Mutational analysis of a minibinder against a peanut S-protein homolog

The target is an S-protein homolog from peanut (Arachis hypogaea), and the sequence used may represent one domain of it. The binding site comprises a hydrophobic N-terminal helix, a loop of acidic and aliphatic residues, a loop rich in aromatic residues, and neighboring histidines and lysines.

Target sequence: MSMLLAIIFSLNFNVGVGGEDDLIPPPIVVVSIYNRLNNKELGVHCKDKHTDFGFQRVSVGHMWGFTFRPNPLWFTSLYFCSFTWYGAPVHRFDIYDHNRDKHACETCVWDIFETGPCRATDNDSVQCYAWKQ

Starting binder sequence: NEEEEERRDLKKELQKYFVEMLKAKENNEDSKMDEEDLEEGFKFFKSLLKNGSIELLKEYLEEFKEMMKEQ

The two are predicted to dock like this:
């Protein structure tokens, strides 16, 4: 409550309009997606509201990835992907979600298994997720 | 000069949209920004208004307009 009102007050009455700091953009986020399937090529198709990276074929043990710079004003980054391989239905996962991931990684490395995506954590542990329904 | 007048007009418009965005996010519980995000966003916004080039200001203004259309 008070922070939003303080911001609006500052803008309406020019309080605190002396931002002397250099413009500091958020760090670039790197998303890497590794194919850890059992001898199957991984199809990956990622996009957000504005960018479609197109369908990517990833050989076993190899990776594809992308980078982005979060929007510093509203922090709503959401990249969602579909994952396909021979003999399976299409699987879906939000590969980057600001609220889930902002404190988890700036270089986000995902290992894709048939059972779901897994990500290394800062303490060398692994966090695995279910496919999005 | 003309550049300073254009910059002033851009700043006023950006401030209007920034406030509208904050109000919209406060009213939507699923998109409500936490205190850390609000503080960082406001810090960046102040620096953008002070230090941003006219081209950068125009880019953010267009982004605001697109975002508000979706809301």
């Amino acid at each position: 409550m008070s922070m939003l009102l303080a911001i609006i007050f500052s803008l309406n009455f020019n309080v605190g309009v002396g931002g002397e700091d250099d413009l500091i953009p958020p760090p670039i986020v790197v998303v890497s997606i590794y194919n850890r399937l059992n001898n199957k090529e991984l199809g990956v198709h990622c996009k957000d509201k504005h960018t479609d990276f197109g369908f990517q074929r990833v050989s076993v043990g190899h990776m594809w990835g992308f980078t982005f710079r979060p929007n510093p004003l509203w922090f709503t980054s959401l990249y969602f992907c579909s994952f396909t391989w021979y003999g399976a239905p299409v699987h879906r996962f939000d590969i980057y979600d600001h609220n889930r991931d902002k404190h988890a990684c700036e270089t986000c490395v995902w290992d894709i298994f048939e059972t779901g995506p897994c990500r290394a954590t800062d303490n060398d542990s692994v966090q695995c997720y279910a496919w999005k329904q | 000069n003309e550049e300073e007048e254009e910059r002033r007009d851009l700043k006023k418009e950006l401030q209007k949209y920034f406030v509208e965005m904050l109000k919209a996010k406060e009213n939507n519980e699923d998109s409500k920004m936490d205190e850390e995000d609000l503080e960082e966003g406001f810090k960046f916004f102040k620096s953008l208004l002070k230090n941003g080039s006219i081209e950068l200001l125009k880019e953010y203004l267009e982004e605001f307009k697109e975002m508000m259309k979706e809301q």

The binder has 71 residues and three helices. Helix 1 rests on target L4, I7, L11, L73 and W74. Helix 2 spans the site, meeting the target's N-terminal helix, D21 to I24, the loop from P72 to F75, and H98, K102 and H103. Helix 3 covers target P72 to W74 and reaches target K49. All structures and binding effects here are computed predictions, not measurements. Each mutant is compared with its parent, the best design up to that point, and every mutation is in the binder.

L22→I is predicted to have essentially no effect on binding. In the parent, L22 on helix 1 lies against target L4 and I7. Isoleucine is similarly hydrophobic, but the mutant cannot be placed reliably on the target, so its contacts are unknown and the comparison is uncertain. The parent is retained.

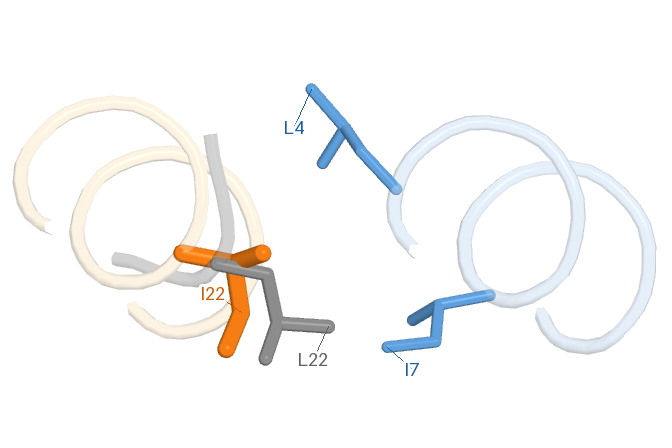
Binder L22→I beside target L4 and I7, with the old side chain in gray, the new one in orange and target residues in blue. In every panel, a dashed line is a polar contact in that particular model; the discussion ignores those that don't recur across predictions.

Following F18→Y + S47→A, predicted binding to the target is enhanced. On helix 1, binder Y18 keeps the contacts that phenylalanine makes with target L11 and L73. On helix 2, binder S47 hydrogen-bonds to the backbone of target D21, D22 and L23, whereas A47 simply rests against D21 and L23. Binder D37 also settles against target H98. Alanine's preference for helices and its nonpolar surface may outweigh the lost hydrogen bonds, although neither mutation can be credited alone. This mutant becomes the parent.

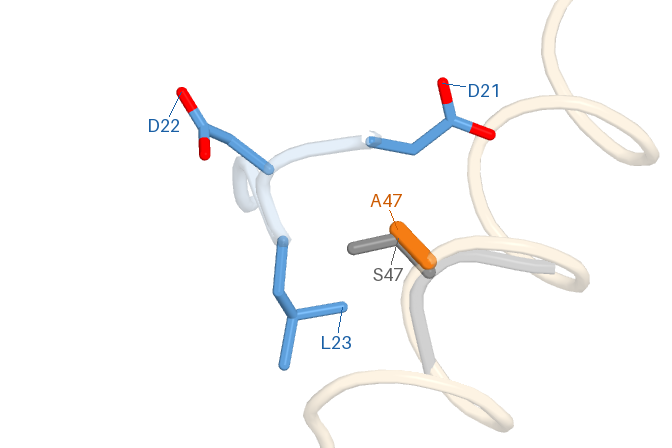
Binder S47→A with target D21, D22 and L23.

With F42→V + K46→H, the computed affinity of the binder stays about where it was. Both positions are on helix 2. Binder F42 covers target I7, S10 and L11, while the smaller valine reaches only I7. Binder K46 has no persistent partner, and histidine there only grazes target L11. The reduced packing carries no evident cost, which the contacts do not explain. Neither mutation is kept.

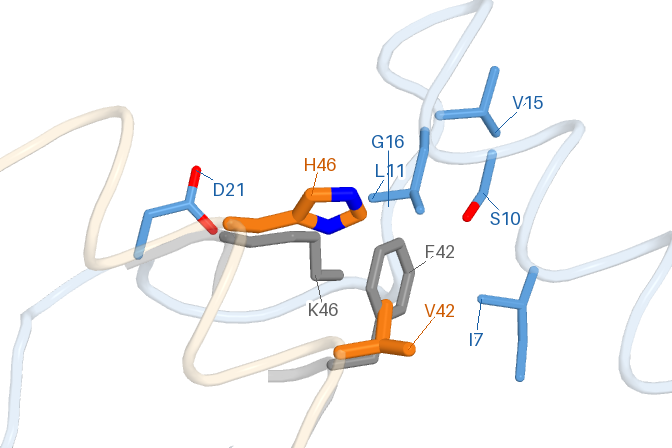
Binder F42→V + K46→H with target I7, S10, L11, V15, G16 and D21.

K46→L + K50→E is predicted to be strongly unfavorable for binding. In the parent, these helix 2 lysines do little directly: K46 has no lasting contact, and K50 skims target G18, G19 and D21. The mutant has no dependable bound structure to inspect. One plausible cause is electrostatic, since the pair removes positive charge and adds a carboxylate near the target's acidic E20, D21 and D22. The parent stands.

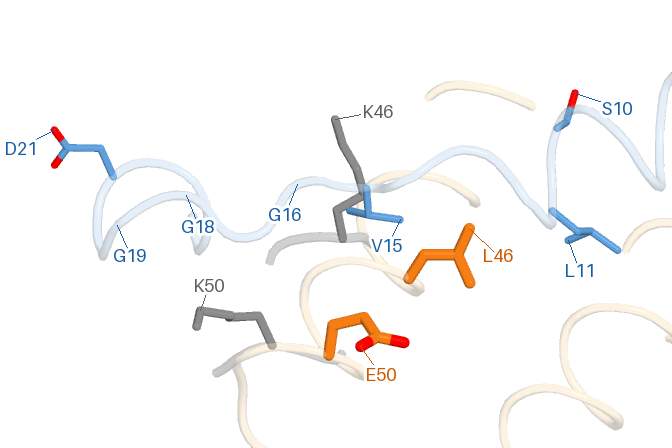
Binder K46→L + K50→E with target S10, L11, G18, G19 and D21.

After F42→W + N51→Y, the modelled complex stays about as stable as before. On helix 2, binder W42 covers target I7, S10 and L11 just as phenylalanine does. Binder Y51 replaces the asparagine's hydrogen bond to the target D21 backbone with packing against D21 and D22, and binder E35 loses contact with target M3. The larger rings appear to fit without adding a net benefit, and they are not carried forward.

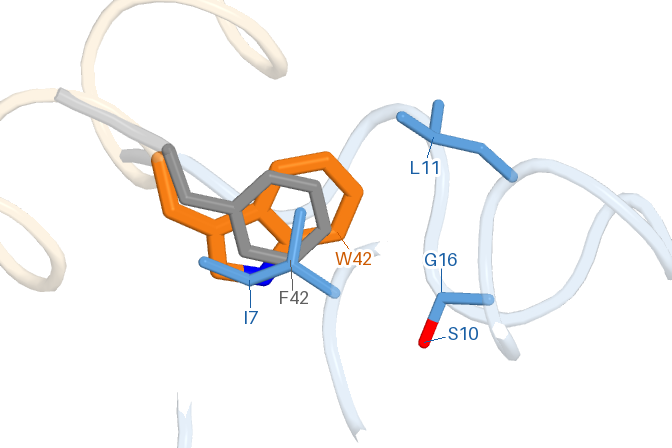
Binder F42→W with target I7, S10, L11 and G16.

Swapping in D37→G + L56→Y is expected to leave a weaker binder of the target. Binder D37, on helix 2, lies against target F75, hydrogen-bonds to target H98 and forms a salt bridge with target K102. Glycine retains only marginal contact with F75 and K102. On helix 3, binder Y56 engages target L23 more fully than leucine does, and binder V19 gains contact with target L11. These additions probably fail to offset the lost polar bonds and glycine's tendency to loosen a helix. The mutant is discarded.

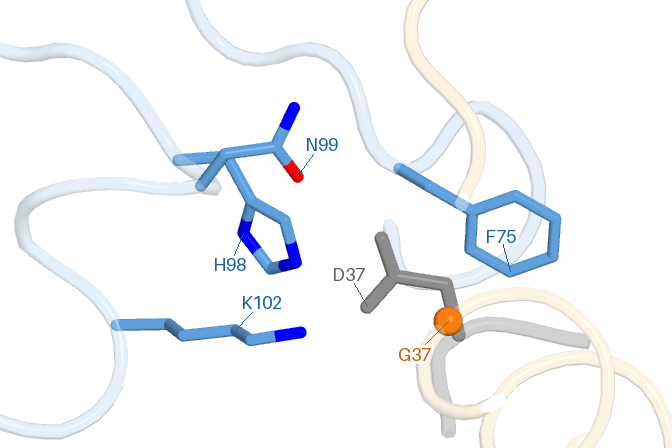
Binder D37→G with target F75, H98, N99 and K102.

M21→F + E40→Q has no appreciable effect on predicted binding. Binder M21, on helix 1, contacts target L73 and W74, whereas phenylalanine contacts only W74. Nearby, binder Y18 parts from target L73 and binder K25 from target W74. On helix 2, binder Q40 sits against target F75 as glutamate does, suggesting that this contact does not need a charge. The parent is unchanged.

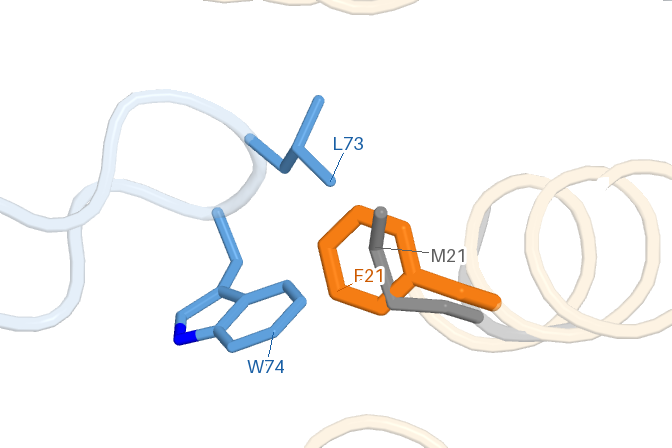
Binder M21→F with target L73 and W74.

Following E63→Q + E66→Q, modelled binding to the target is enhanced. Both mutations neutralize acidic residues on helix 3. Binder E63 only brushes target W74 in the parent, while Q63 forms a hydrogen bond with target N71. Binder position 66 has no consistent contact before or after. An amide can both donate and accept hydrogen bonds, which suits an asparagine partner, though the reduced negative charge may also contribute. Both mutations pass into the new parent.

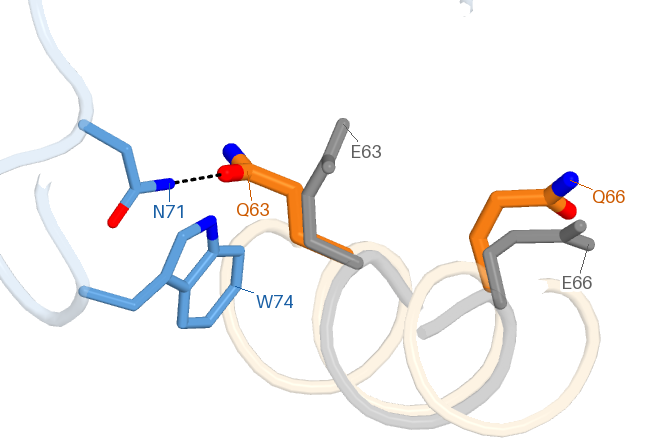
Binder E63→Q + E66→Q with target N71 and W74.

With G41→S, the predicted affinity of the binder for the target rises. Binder G41, on helix 2, makes only glancing contact with target P72, L73 and F75. Serine fits against target L73 and hydrogen-bonds to its backbone. The gain belongs to this single mutation, and it probably arises because a small hydroxyl side chain fills a narrow gap while satisfying a backbone polar group. S41 is carried forward.

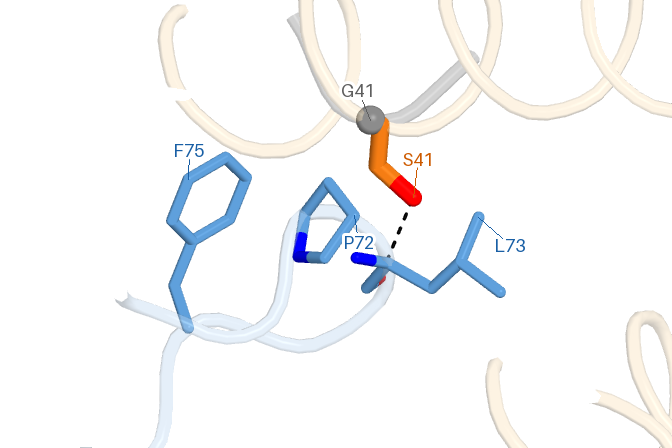
Binder G41→S with target P72, L73 and F75.

M67→F + E70→D is computed to be favorable for binding. Near the end of helix 3, binder F67 takes over the methionine's contact with target W74, pairing one aromatic ring with another. Binder D70 keeps the glutamate's hydrogen bond to target H50 and adds packing and a backbone hydrogen bond with target K49. Elsewhere, binder M21 gains contact with target L73, binder K25 bonds to the target W74 backbone, and the binder D30 backbone bonds to target N99, while binder Q15 loses its bond to the target L11 backbone. The interface appears to seat more closely, through either mutation or both. This mutant becomes the parent.

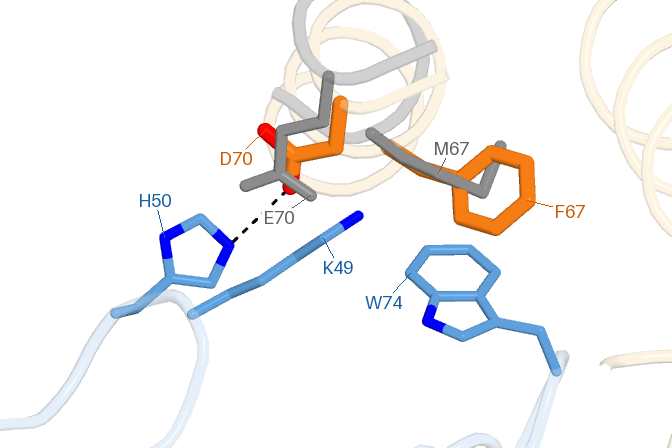
Binder M67→F + E70→D with target K49, H50 and W74.

After S31→Q + E39→Q, the predicted complex holds about as well as before. In the binder loop after helix 1, Q31 reaches target T76, which the shorter serine scarcely meets. On helix 2, binder Q39 preserves the contact with target M3. A salt bridge appears between binder K50 and target D21, but the bond from binder D30 to target N99 disappears. Gains and losses may cancel, and the parent is retained.

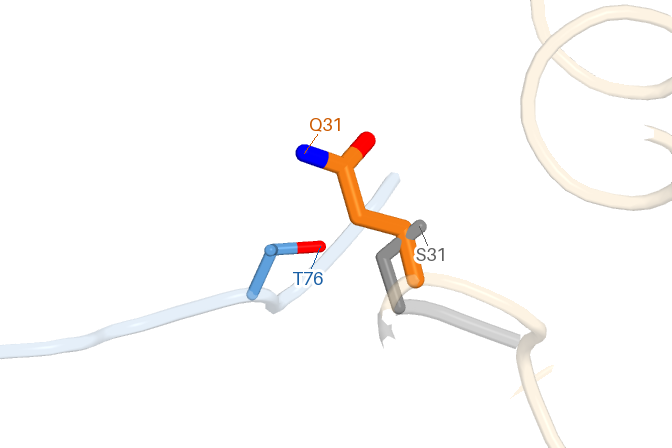
Binder S31→Q with target T76.

Swapping in D37→N + F44→A is predicted to leave a much weaker binder. On helix 2, binder N37 stays against target F75, but hydrogen bonds to target N99 and K102 replace the aspartate's H98 bond and K102 salt bridge. Further along the helix, binder F44 bridges two target loops, at L23 and I24 and at P72 and L73, and alanine hardly reaches either. Binder M21 and D30 also lose target L73 and N99, respectively, while binder K46 gains target E20. An emptied hydrophobic pocket is a likely cause, but its cost cannot be separated from that of the lost charge. Neither mutation is kept.

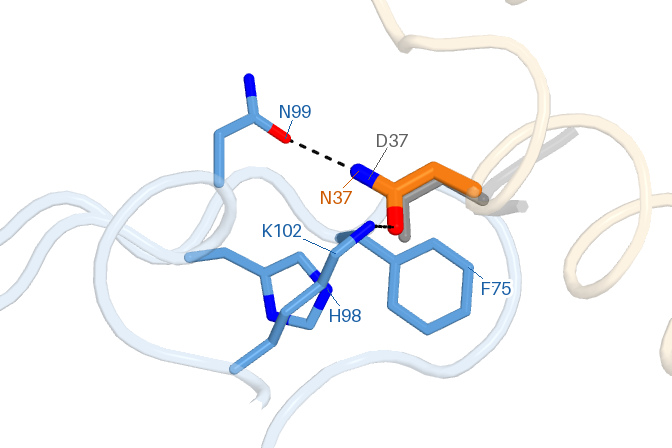
Binder D37→N with target F75, H98, N99 and K102.

V19→I + S41→K greatly weakens predicted binding. In the parent, V19 on helix 1 lightly contacts target L11, and S41 is bonded to the target L73 backbone. No reliable arrangement emerges for the mutant complex. The isoleucine is a modest change at the periphery, so the likelier problem is a long, charged lysine in the tight space beside the target's hydrophobic loop. The parent stands.

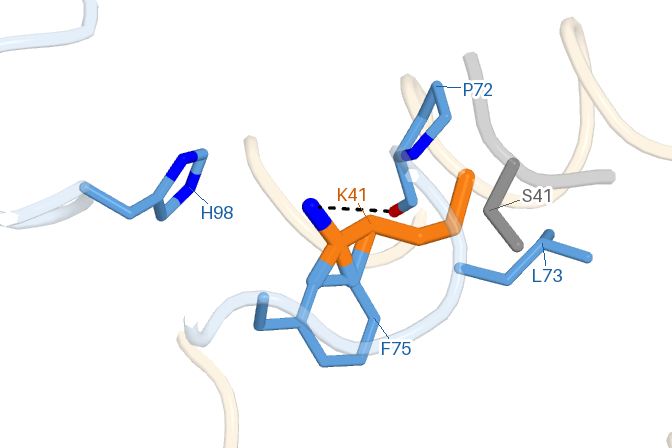
Binder S41→K with target P72, L73, F75 and H98.

Following D37→E + L48→A, computed binding to the target is reduced. Both positions are on helix 2. Binder E37 reproduces the aspartate's interactions with target F75, H98 and K102, while binder A48 gives up most of the leucine's contact with target L23. Along the same helix, binder E36, E40 and F45 lose target H103, F75 and L11, respectively, although binder M33 gains target F75. The longer acid may displace the helix, the alanine may leave target L23 poorly covered, or both. The mutant is discarded.

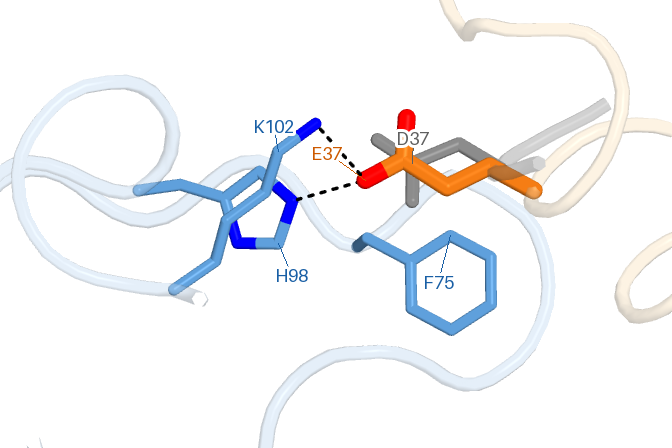
Binder D37→E with target F75, H98 and K102.

With V19→T + S41→K, the expected affinity for the target falls sharply. The mutations again replace the binder valine near target L11 and the serine bonded to target L73, and again the bound structure is too uncertain to assign contacts. The same result with either a polar or a nonpolar residue at binder position 19 points to the shared lysine, although it is not tested alone. The parent is unchanged.

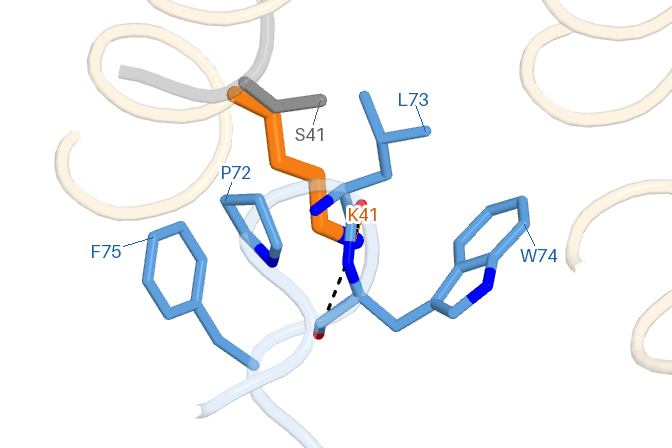
Binder S41→K with target P72, L73, W74 and F75.

F44→Y is predicted to be neutral for binding. Binder Y44, on helix 2, spans target L23, I24, P72 and L73 as phenylalanine does, and binder K50 gains a salt bridge with target D21. The ring seems to supply what this pocket needs, with the hydroxyl tolerated but unrewarded. The parent keeps F44.

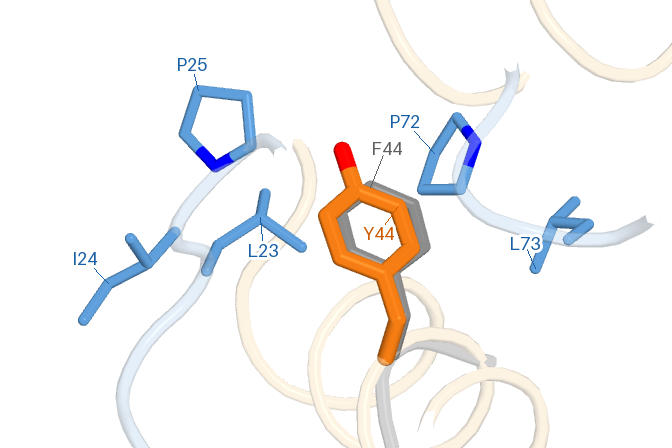
Binder F44→Y with target L23, I24, P25, P72 and L73.

After K50→R + Q66→S, the modelled complex remains about as strong as before. On helix 2, binder K50 grazes target E20, and arginine makes similarly faint contact with target V17, G18, G19 and D21 while preserving the charge. On helix 3, binder Q66 rests on target H50 in this parent, and serine largely withdraws from it. Both positions appear peripheral, and the parent is retained.

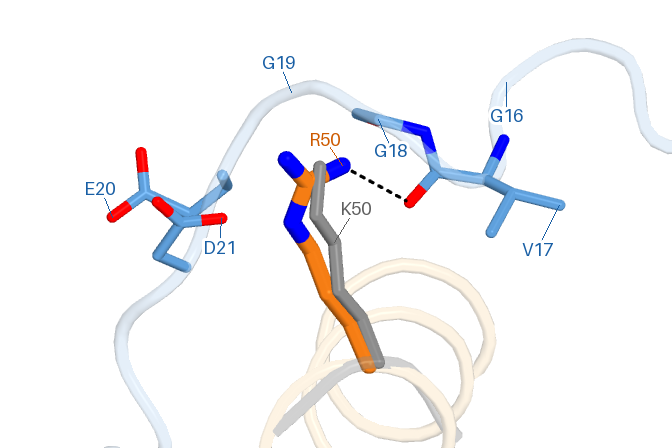
Binder K50→R with target G16 to D21.

The best design overall is the parent carrying F18→Y + G41→S + S47→A + E63→Q + E66→Q + M67→F + E70→D. It is predicted to bind far better than the starting design, and its interface is modelled with confidence.

Final binder sequence: NEEEEERRDLKKELQKYYVEMLKAKENNEDSKMDEEDLEESFKFFKALLKNGSIELLKEYLEQFKQFMKDQ

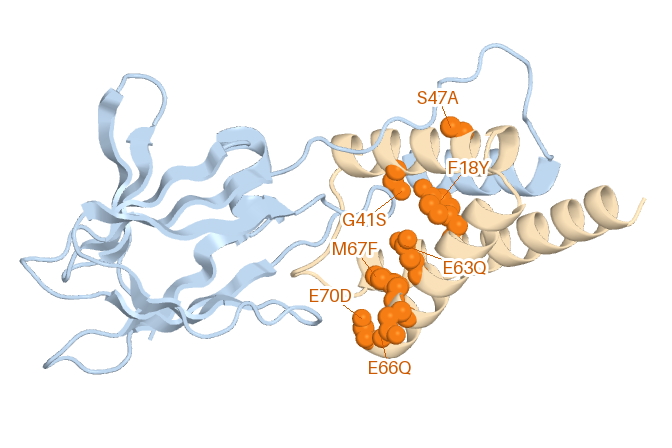
The whole final complex, with the target in pale blue, the binder in pale orange and side chains that differ from the start as orange spheres.

The predictions favor a binder that surrounds the target loop from P72 to F75 with hydrophobic, mostly aromatic side chains, here binder Y18, M21, M33, F44, F45, Y60, F64 and F67. Binder position 44 suits phenylalanine or tyrosine, which links that loop to target L23 and I24, with binder A47 and L48 completing the cover of L23. Binder position 41 favors a small hydrogen-bonding residue, and serine there is the one improvement traced to a single mutation. The face against the target's N-terminal helix appears more permissive, accepting valine, phenylalanine or tryptophan at binder position 42.

Around this core, the favored polar pairings are binder D37 with target H98 and K102, binder Q63 with target N71, and binder D70 with target K49 and H50. On the evidence of paired mutations, the predictions argue against lysine at binder position 41, alanine at 44 or 48, replacement of the aspartate at 37, and a shift from positive to negative charge across 46 and 50, beside the target's acidic loop.